Substitutions in a nanobody against ribonuclease P protein component 2

The starting design was a nanobody that sat against a helix and the C-terminal tail of its target, ribonuclease P protein component 2 from Methanosarcinales, with one loop reaching the neighbouring strands. All structures and binding effects described here were computed by a prediction model, and none was measured in a laboratory.

Target sequence: MKILPPTLREKKRYLTVEIMKDGRINRDRFLRALQDSIKDLFGDVGLSETGLRLLHFDGTRAVVRCTPKMVWAVRAGIATITQIDGVKVSVRVIGIGGTVRSVMEKYVETGSENMSLQLLK

Starting nanobody, numbered sequentially rather than by an antibody scheme: QLQLVESGGGLVQAGGSLRLSCTASGSADYMGWFRQGPGKEREFVASIYPKYNKEYYVDSVKGRFTISRDNAKNTLYLQMNSLKSEDTAVYYCAAITYSDDGYTTHWGKGTRVTVSS

The binder's Tyr30, Phe34, Phe44, Ile96 and Trp107 gathered around the leucines of the target's tail, Leu117, Leu119 and Leu120. Binder Tyr98 lay along the helix at Val100, Arg101 and Met104, while binder Asp29 and Asp101 formed salt bridges with target Arg101 and Arg65, respectively. Each new design was built on the best one so far, called the parent, and compared with it.

The first design combined D100Y and T105Y, and it ranked far lower. In the parent, binder Asp100 hydrogen-bonded to target Tyr14 through its side chain and to Tyr14 and Arg65 through its backbone, while binder Thr105 rested on target Leu120. The variant had no reliable pose, so its contacts could not be read.

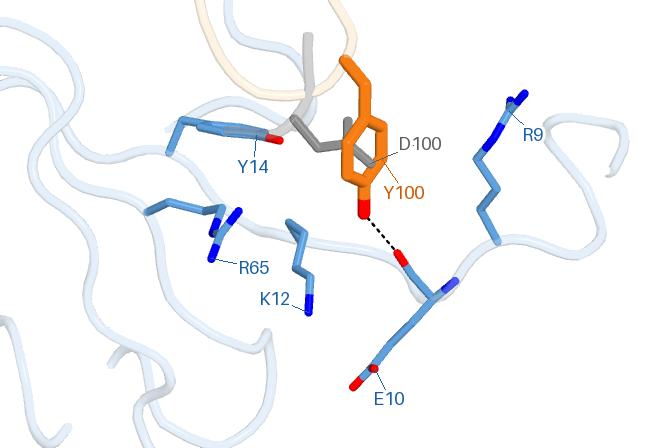
D100Y, with the old side chain gray, the new one orange, and target residues including Tyr14 and Arg65 blue. The close-ups each come from a single predicted structure, whose polar contacts are dashed; only those that persist from model to model count as bonds in the text.

With Y56A and Y103F, the modelled interaction became much weaker. Binder Tyr56 had only grazed the target, whereas Tyr103 had packed against the target's Met104 and Leu119. Phenylalanine keeps the ring and drops the hydroxyl, but without a dependable pose neither substitution could be singled out.

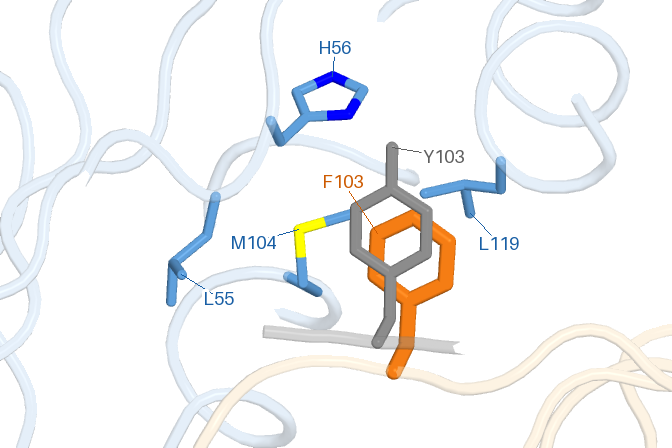
Y103F beside target Leu55, His56, Met104 and Leu119.

A design carrying A94L, D100I and Y103I was a far poorer predicted binder. It enlarged an alanine already touching target Leu120, removed the aspartate that bonded to target Tyr14, and took away the ring on target Met104. Any of these might explain why it could not be placed with confidence.

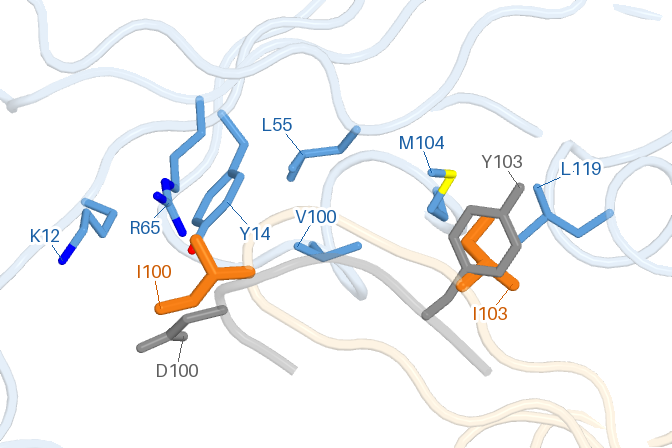
D100I and Y103I laid onto the parent's pose, near target Tyr14, Arg65, Met104 and Leu119.

D100L alone ranked far lower, and its pose was uncertain. Leucine resembles aspartate in shape, but its side chain cannot hydrogen-bond. This suggested that polarity mattered beside the target's Tyr14 and positively charged Arg65.

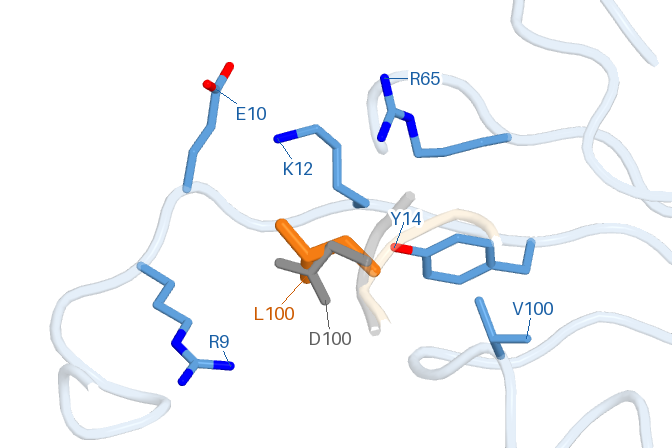
D100L laid onto the parent's pose, near target Lys12, Tyr14 and Arg65.

Pairing Y103F with T105A weakened the modelled interaction. The pair removed a hydroxyl from the ring on target Met104 and Leu119 and trimmed the side chain on target Leu120. No trustworthy pose emerged to show which loss mattered.

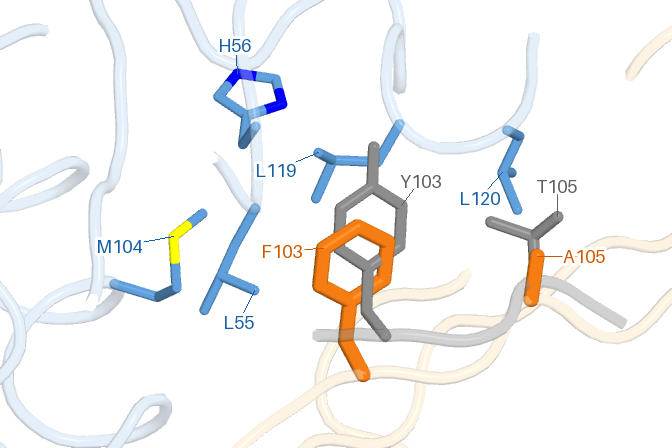
Y103F and T105A with target Met104, Leu119 and Leu120.

D100M gave a poorer predicted binder, with no settled pose. Like leucine, methionine could not replace aspartate's side-chain bond to target Tyr14. The penalty was smaller, perhaps because a flexible, unbranched chain is easier to accommodate.

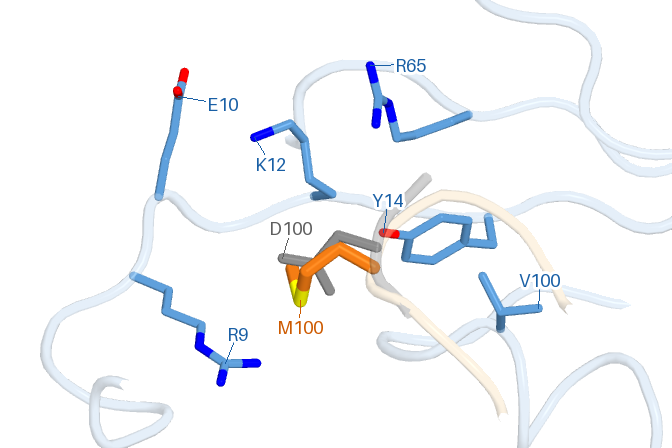
D100M laid onto the parent's pose, near target Lys12, Tyr14 and Arg65.

Next came I96V, Y98V and G102L, which together ranked far lower. Binder Ile96 had packed on the target's tail, Tyr98 had covered its helix and hydrogen-bonded to its Ser116, and Gly102 had made only glancing contact. Losing the large ring was a plausible cause, though the variant's placement was too uncertain to tell.

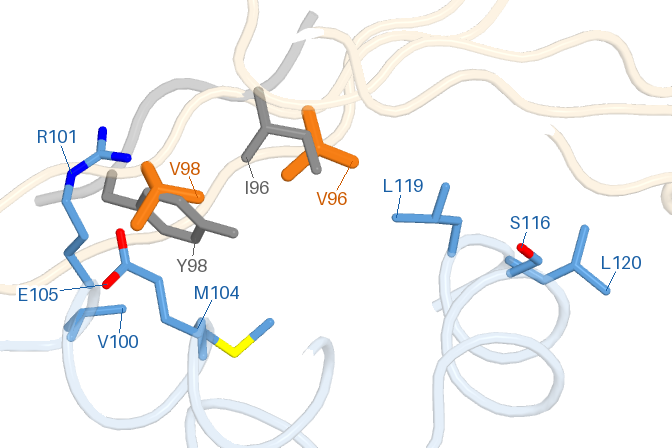
Y98V and I96V with target Val100, Arg101, Met104, Ser116 and Leu119.

The modelled interaction was much weaker with Y30T, A94L and Y103Q. All three original residues had touched the target's tail leucines. Exchanging two rings for smaller polar groups probably cost hydrophobic packing, and the new leucine may have crowded the site, but no reliable pose confirmed either idea.

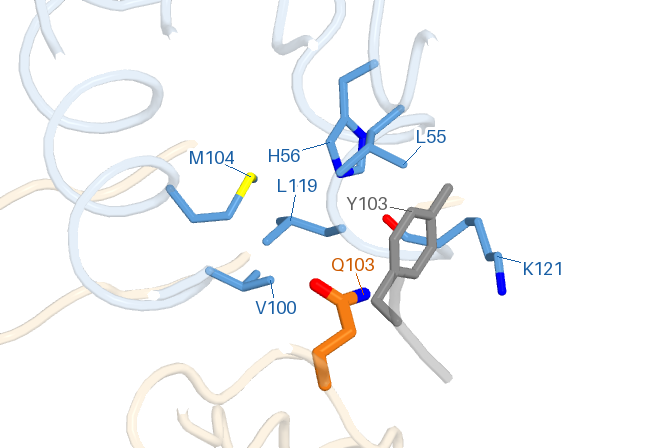
Y103Q among target Leu55, His56, Met104 and Leu119.

Y52R, Y56G and S99G together made a better predicted binder, which became the parent. Binder Tyr52 had hydrogen-bonded to target Glu105, whereas Arg52 formed a salt bridge with target Glu109. Binder Gly56 made no steady contact, and Gly99, like the serine before it, only brushed target Val100.

The pose also shifted. Binder Tyr30 moved its packing from target Ser116 and Leu120 to Met115 and Leu119, and it gained a hydrogen bond to the Ser116 backbone. A positive charge plausibly suited this acidic stretch of the target, although the glycines may also have contributed.

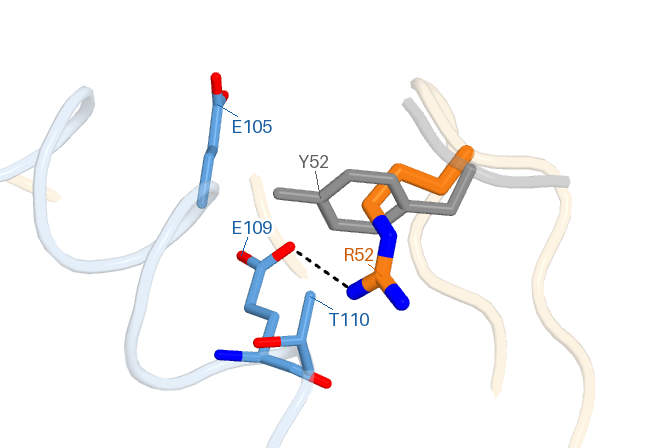
Y52R near target Glu105, Glu109 and Thr110, with the old binder laid onto the new pose.

On this parent, E55I left the ranking essentially unchanged. Neither glutamate nor isoleucine made steady contact with the target, which probably explained the indifference. The substitution was not carried forward.

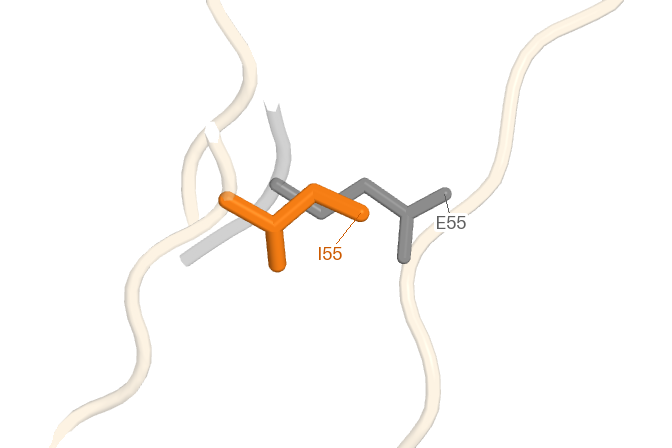
E55I, with no target residue close enough to be drawn.

Combining Y49F, R52Y and Y98F produced a far poorer predicted binder with no dependable pose. All three parent residues had converged on target Glu109: Tyr49 by packing, Arg52 by a salt bridge and Tyr98 by a hydrogen bond. Stripping that glutamate of polar partners was a likely cause.

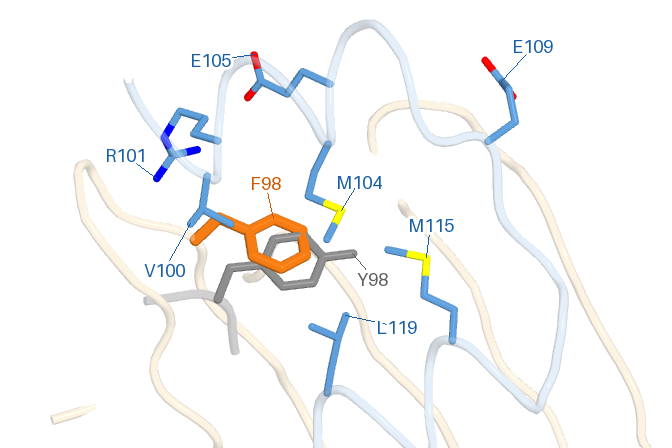
Y98F with target Arg101, Met104, Glu105 and Glu109.

The design with Y49M, Y98I and G99E ranked far lower. In a shifted pose, binder Met49 kept target Met115 but lost Glu109. Binder Ile98 held on to target Val100 and Arg101 but lost Met104 and the bond to Glu109, and binder Glu99 hardly touched the target. The aliphatic replacements seemed unable to span what the tyrosines had covered.

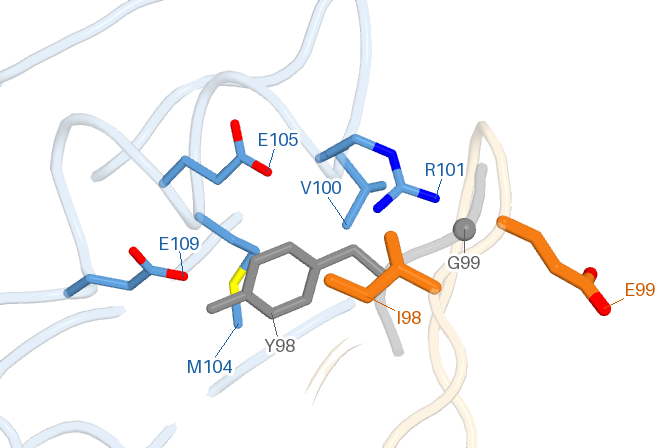
Y98I and G99E with target Val100, Arg101, Met104 and Glu109.

I96V by itself strengthened the modelled interaction and was carried forward. Valine packed on target Met115 and Leu119, just as isoleucine had. Elsewhere, binder Phe44 and Ser47 gained contacts with target Glu113, while binder Tyr30, Ala94 and Asp100 lost interactions with target Ser116, Leu119 and Arg65, respectively. These exchanges did not clearly explain the gain. The result did suggest that the earlier drop with I96V, Y98V and G102L came from the latter two, although the parent differed.

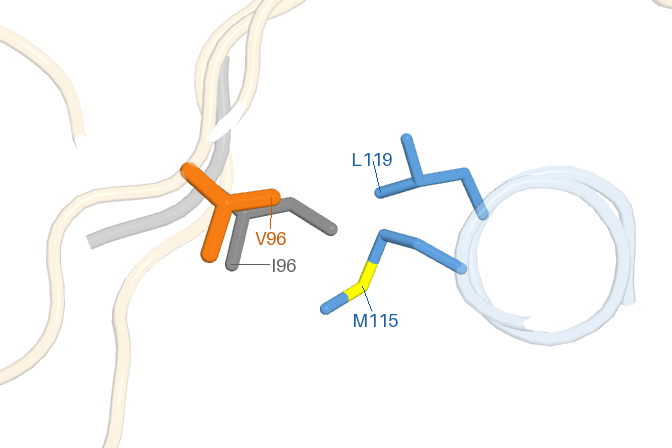
I96V against target Met115 and Leu119.

With D29E, G99I and D100W, the design ranked far lower and lacked a reliable pose. Binder Asp29 had paired with target Arg101, and binder Gly99 and Asp100 had formed backbone-to-backbone hydrogen bonds with target Arg101 and Val100. Bulky side chains may have prevented so close an approach, though the longer acid could also have mattered.

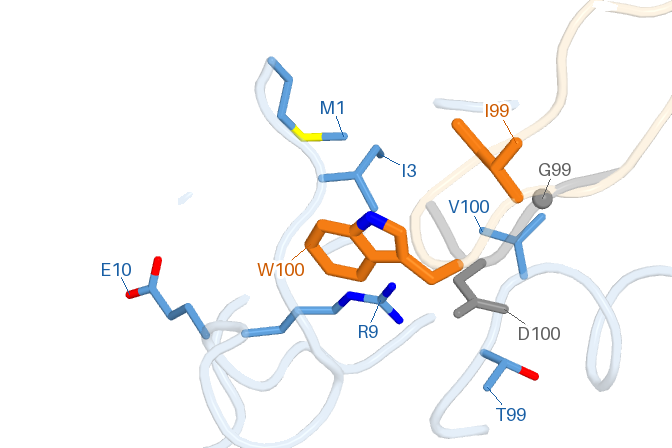
D100W and G99I near target Arg9, Glu10, Thr99 and Val100.

The single substitution Y49V made the modelled interaction much weaker. Tyrosine had packed on target Glu109, whereas valine met target Gly111. The binder also lost its Phe44 and Ser47 contacts with target Glu113 and its Arg52 bond to the backbone of target Glu105, though its Asp100 regained target Arg65. The long aromatic side chain apparently supported neighbouring contacts as well as its own.

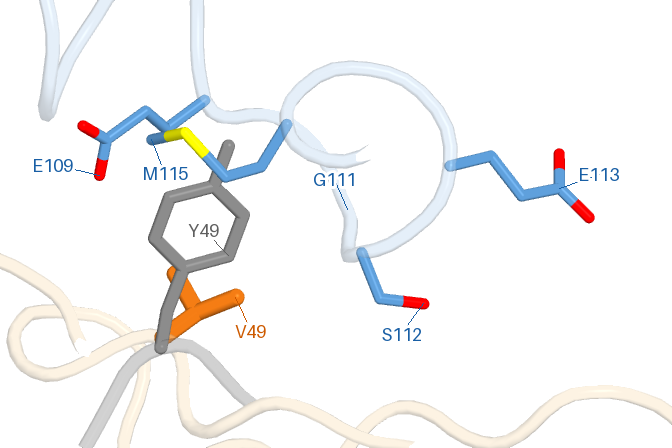
Y49V beside target Glu109, Gly111, Glu113 and Met115.

A94L with Y98E yielded a far poorer predicted binder that could not be placed confidently. Binder Ala94 had only skimmed target Leu119, while binder Tyr98 had packed from target Arg101 across to Glu109. Glutamate would remove that ring and bring a negative charge near target Glu105 and Glu109, but its effect was not separated from the leucine's.

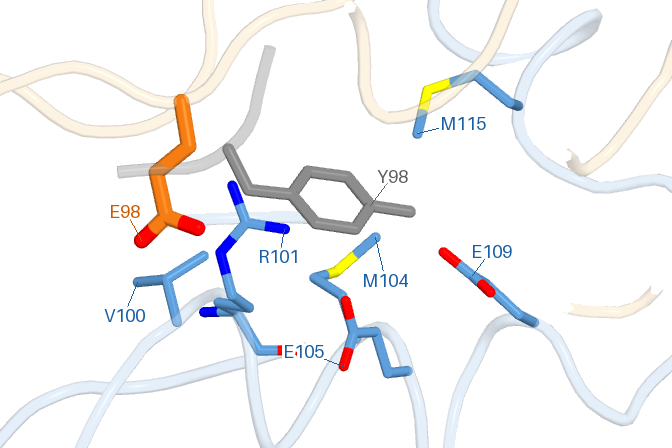
Y98E laid onto the parent's pose, near target Arg101, Met104, Glu105 and Glu109.

Y30Q and T105D together ranked higher, and both were kept. Binder Tyr30 had hydrogen-bonded to target Glu113 and packed on Met115 and Leu119, and binder Thr105 had rested on that same leucine. Their replacements made only light contact. As the pose shifted, binder Phe44 gained target Leu117, and binder Tyr103 gained target Leu55 and Val100. Binder Phe34 and Arg42 left target Leu120, and Phe34 also left target Ser116. The benefit may have come from this resettling, since the new side chains' own contacts did not explain it.

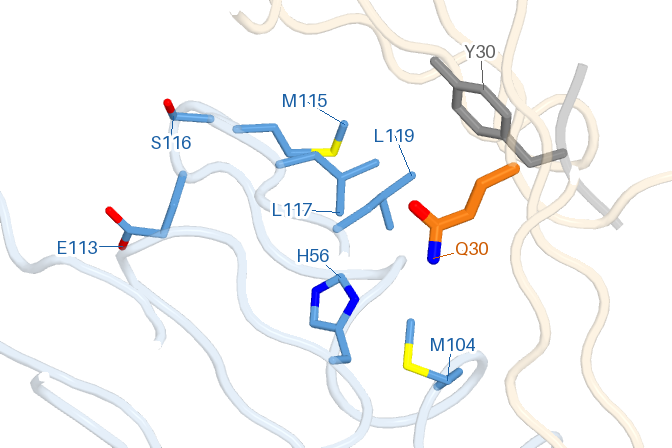
Y30Q among target His56, Met104, Glu113, Met115, Leu117 and Leu119.

That design was the best overall and a far better predicted binder than the start. It carried Y30Q, Y52R, Y56G, I96V, S99G and T105D, and its interface was modelled with confidence.

Final nanobody: QLQLVESGGGLVQAGGSLRLSCTASGSADQMGWFRQGPGKEREFVASIYPKRNKEGYVDSVKGRFTISRDNAKNTLYLQMNSLKSEDTAVYYCAAVTYGDDGYTDHWGKGTRVTVSS

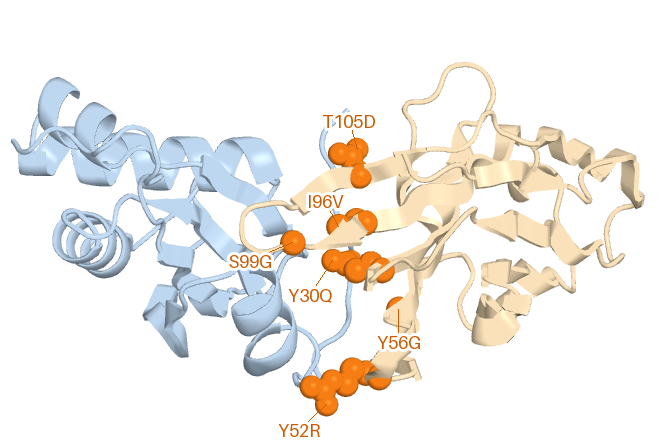
The final complex, with the target pale blue, the binder pale orange and side chains that differ from the start as orange spheres.

Taken together, the predictions favored a binder that covered the target's tail leucines with hydrophobic side chains, here Phe34, Phe44, Val96 and Trp107, with valine preferred to isoleucine at 96. They favored tyrosines at binder positions 49, 98 and 103, spread over target Val100, Met104, Glu109 and Met115. Every design that replaced one of these ranked lower, although only Tyr49 was tested alone. Around this core, the best design matched charges, setting binder Asp29 and Asp101 against target Arg101 and Arg65, and binder Lys51 and Arg52 against target Glu105 and Glu109.

The predictions also favored keeping the small, polar Asp100 where the binder's loop met the start of the target helix. Hydrophobic replacements there and valine at binder position 49 were the clearest things to avoid, while leucine at 94 was suspect only from combinations. Binder position 55 tolerated isoleucine, and positions 30 and 105 accepted polar, lightly contacting side chains when changed together.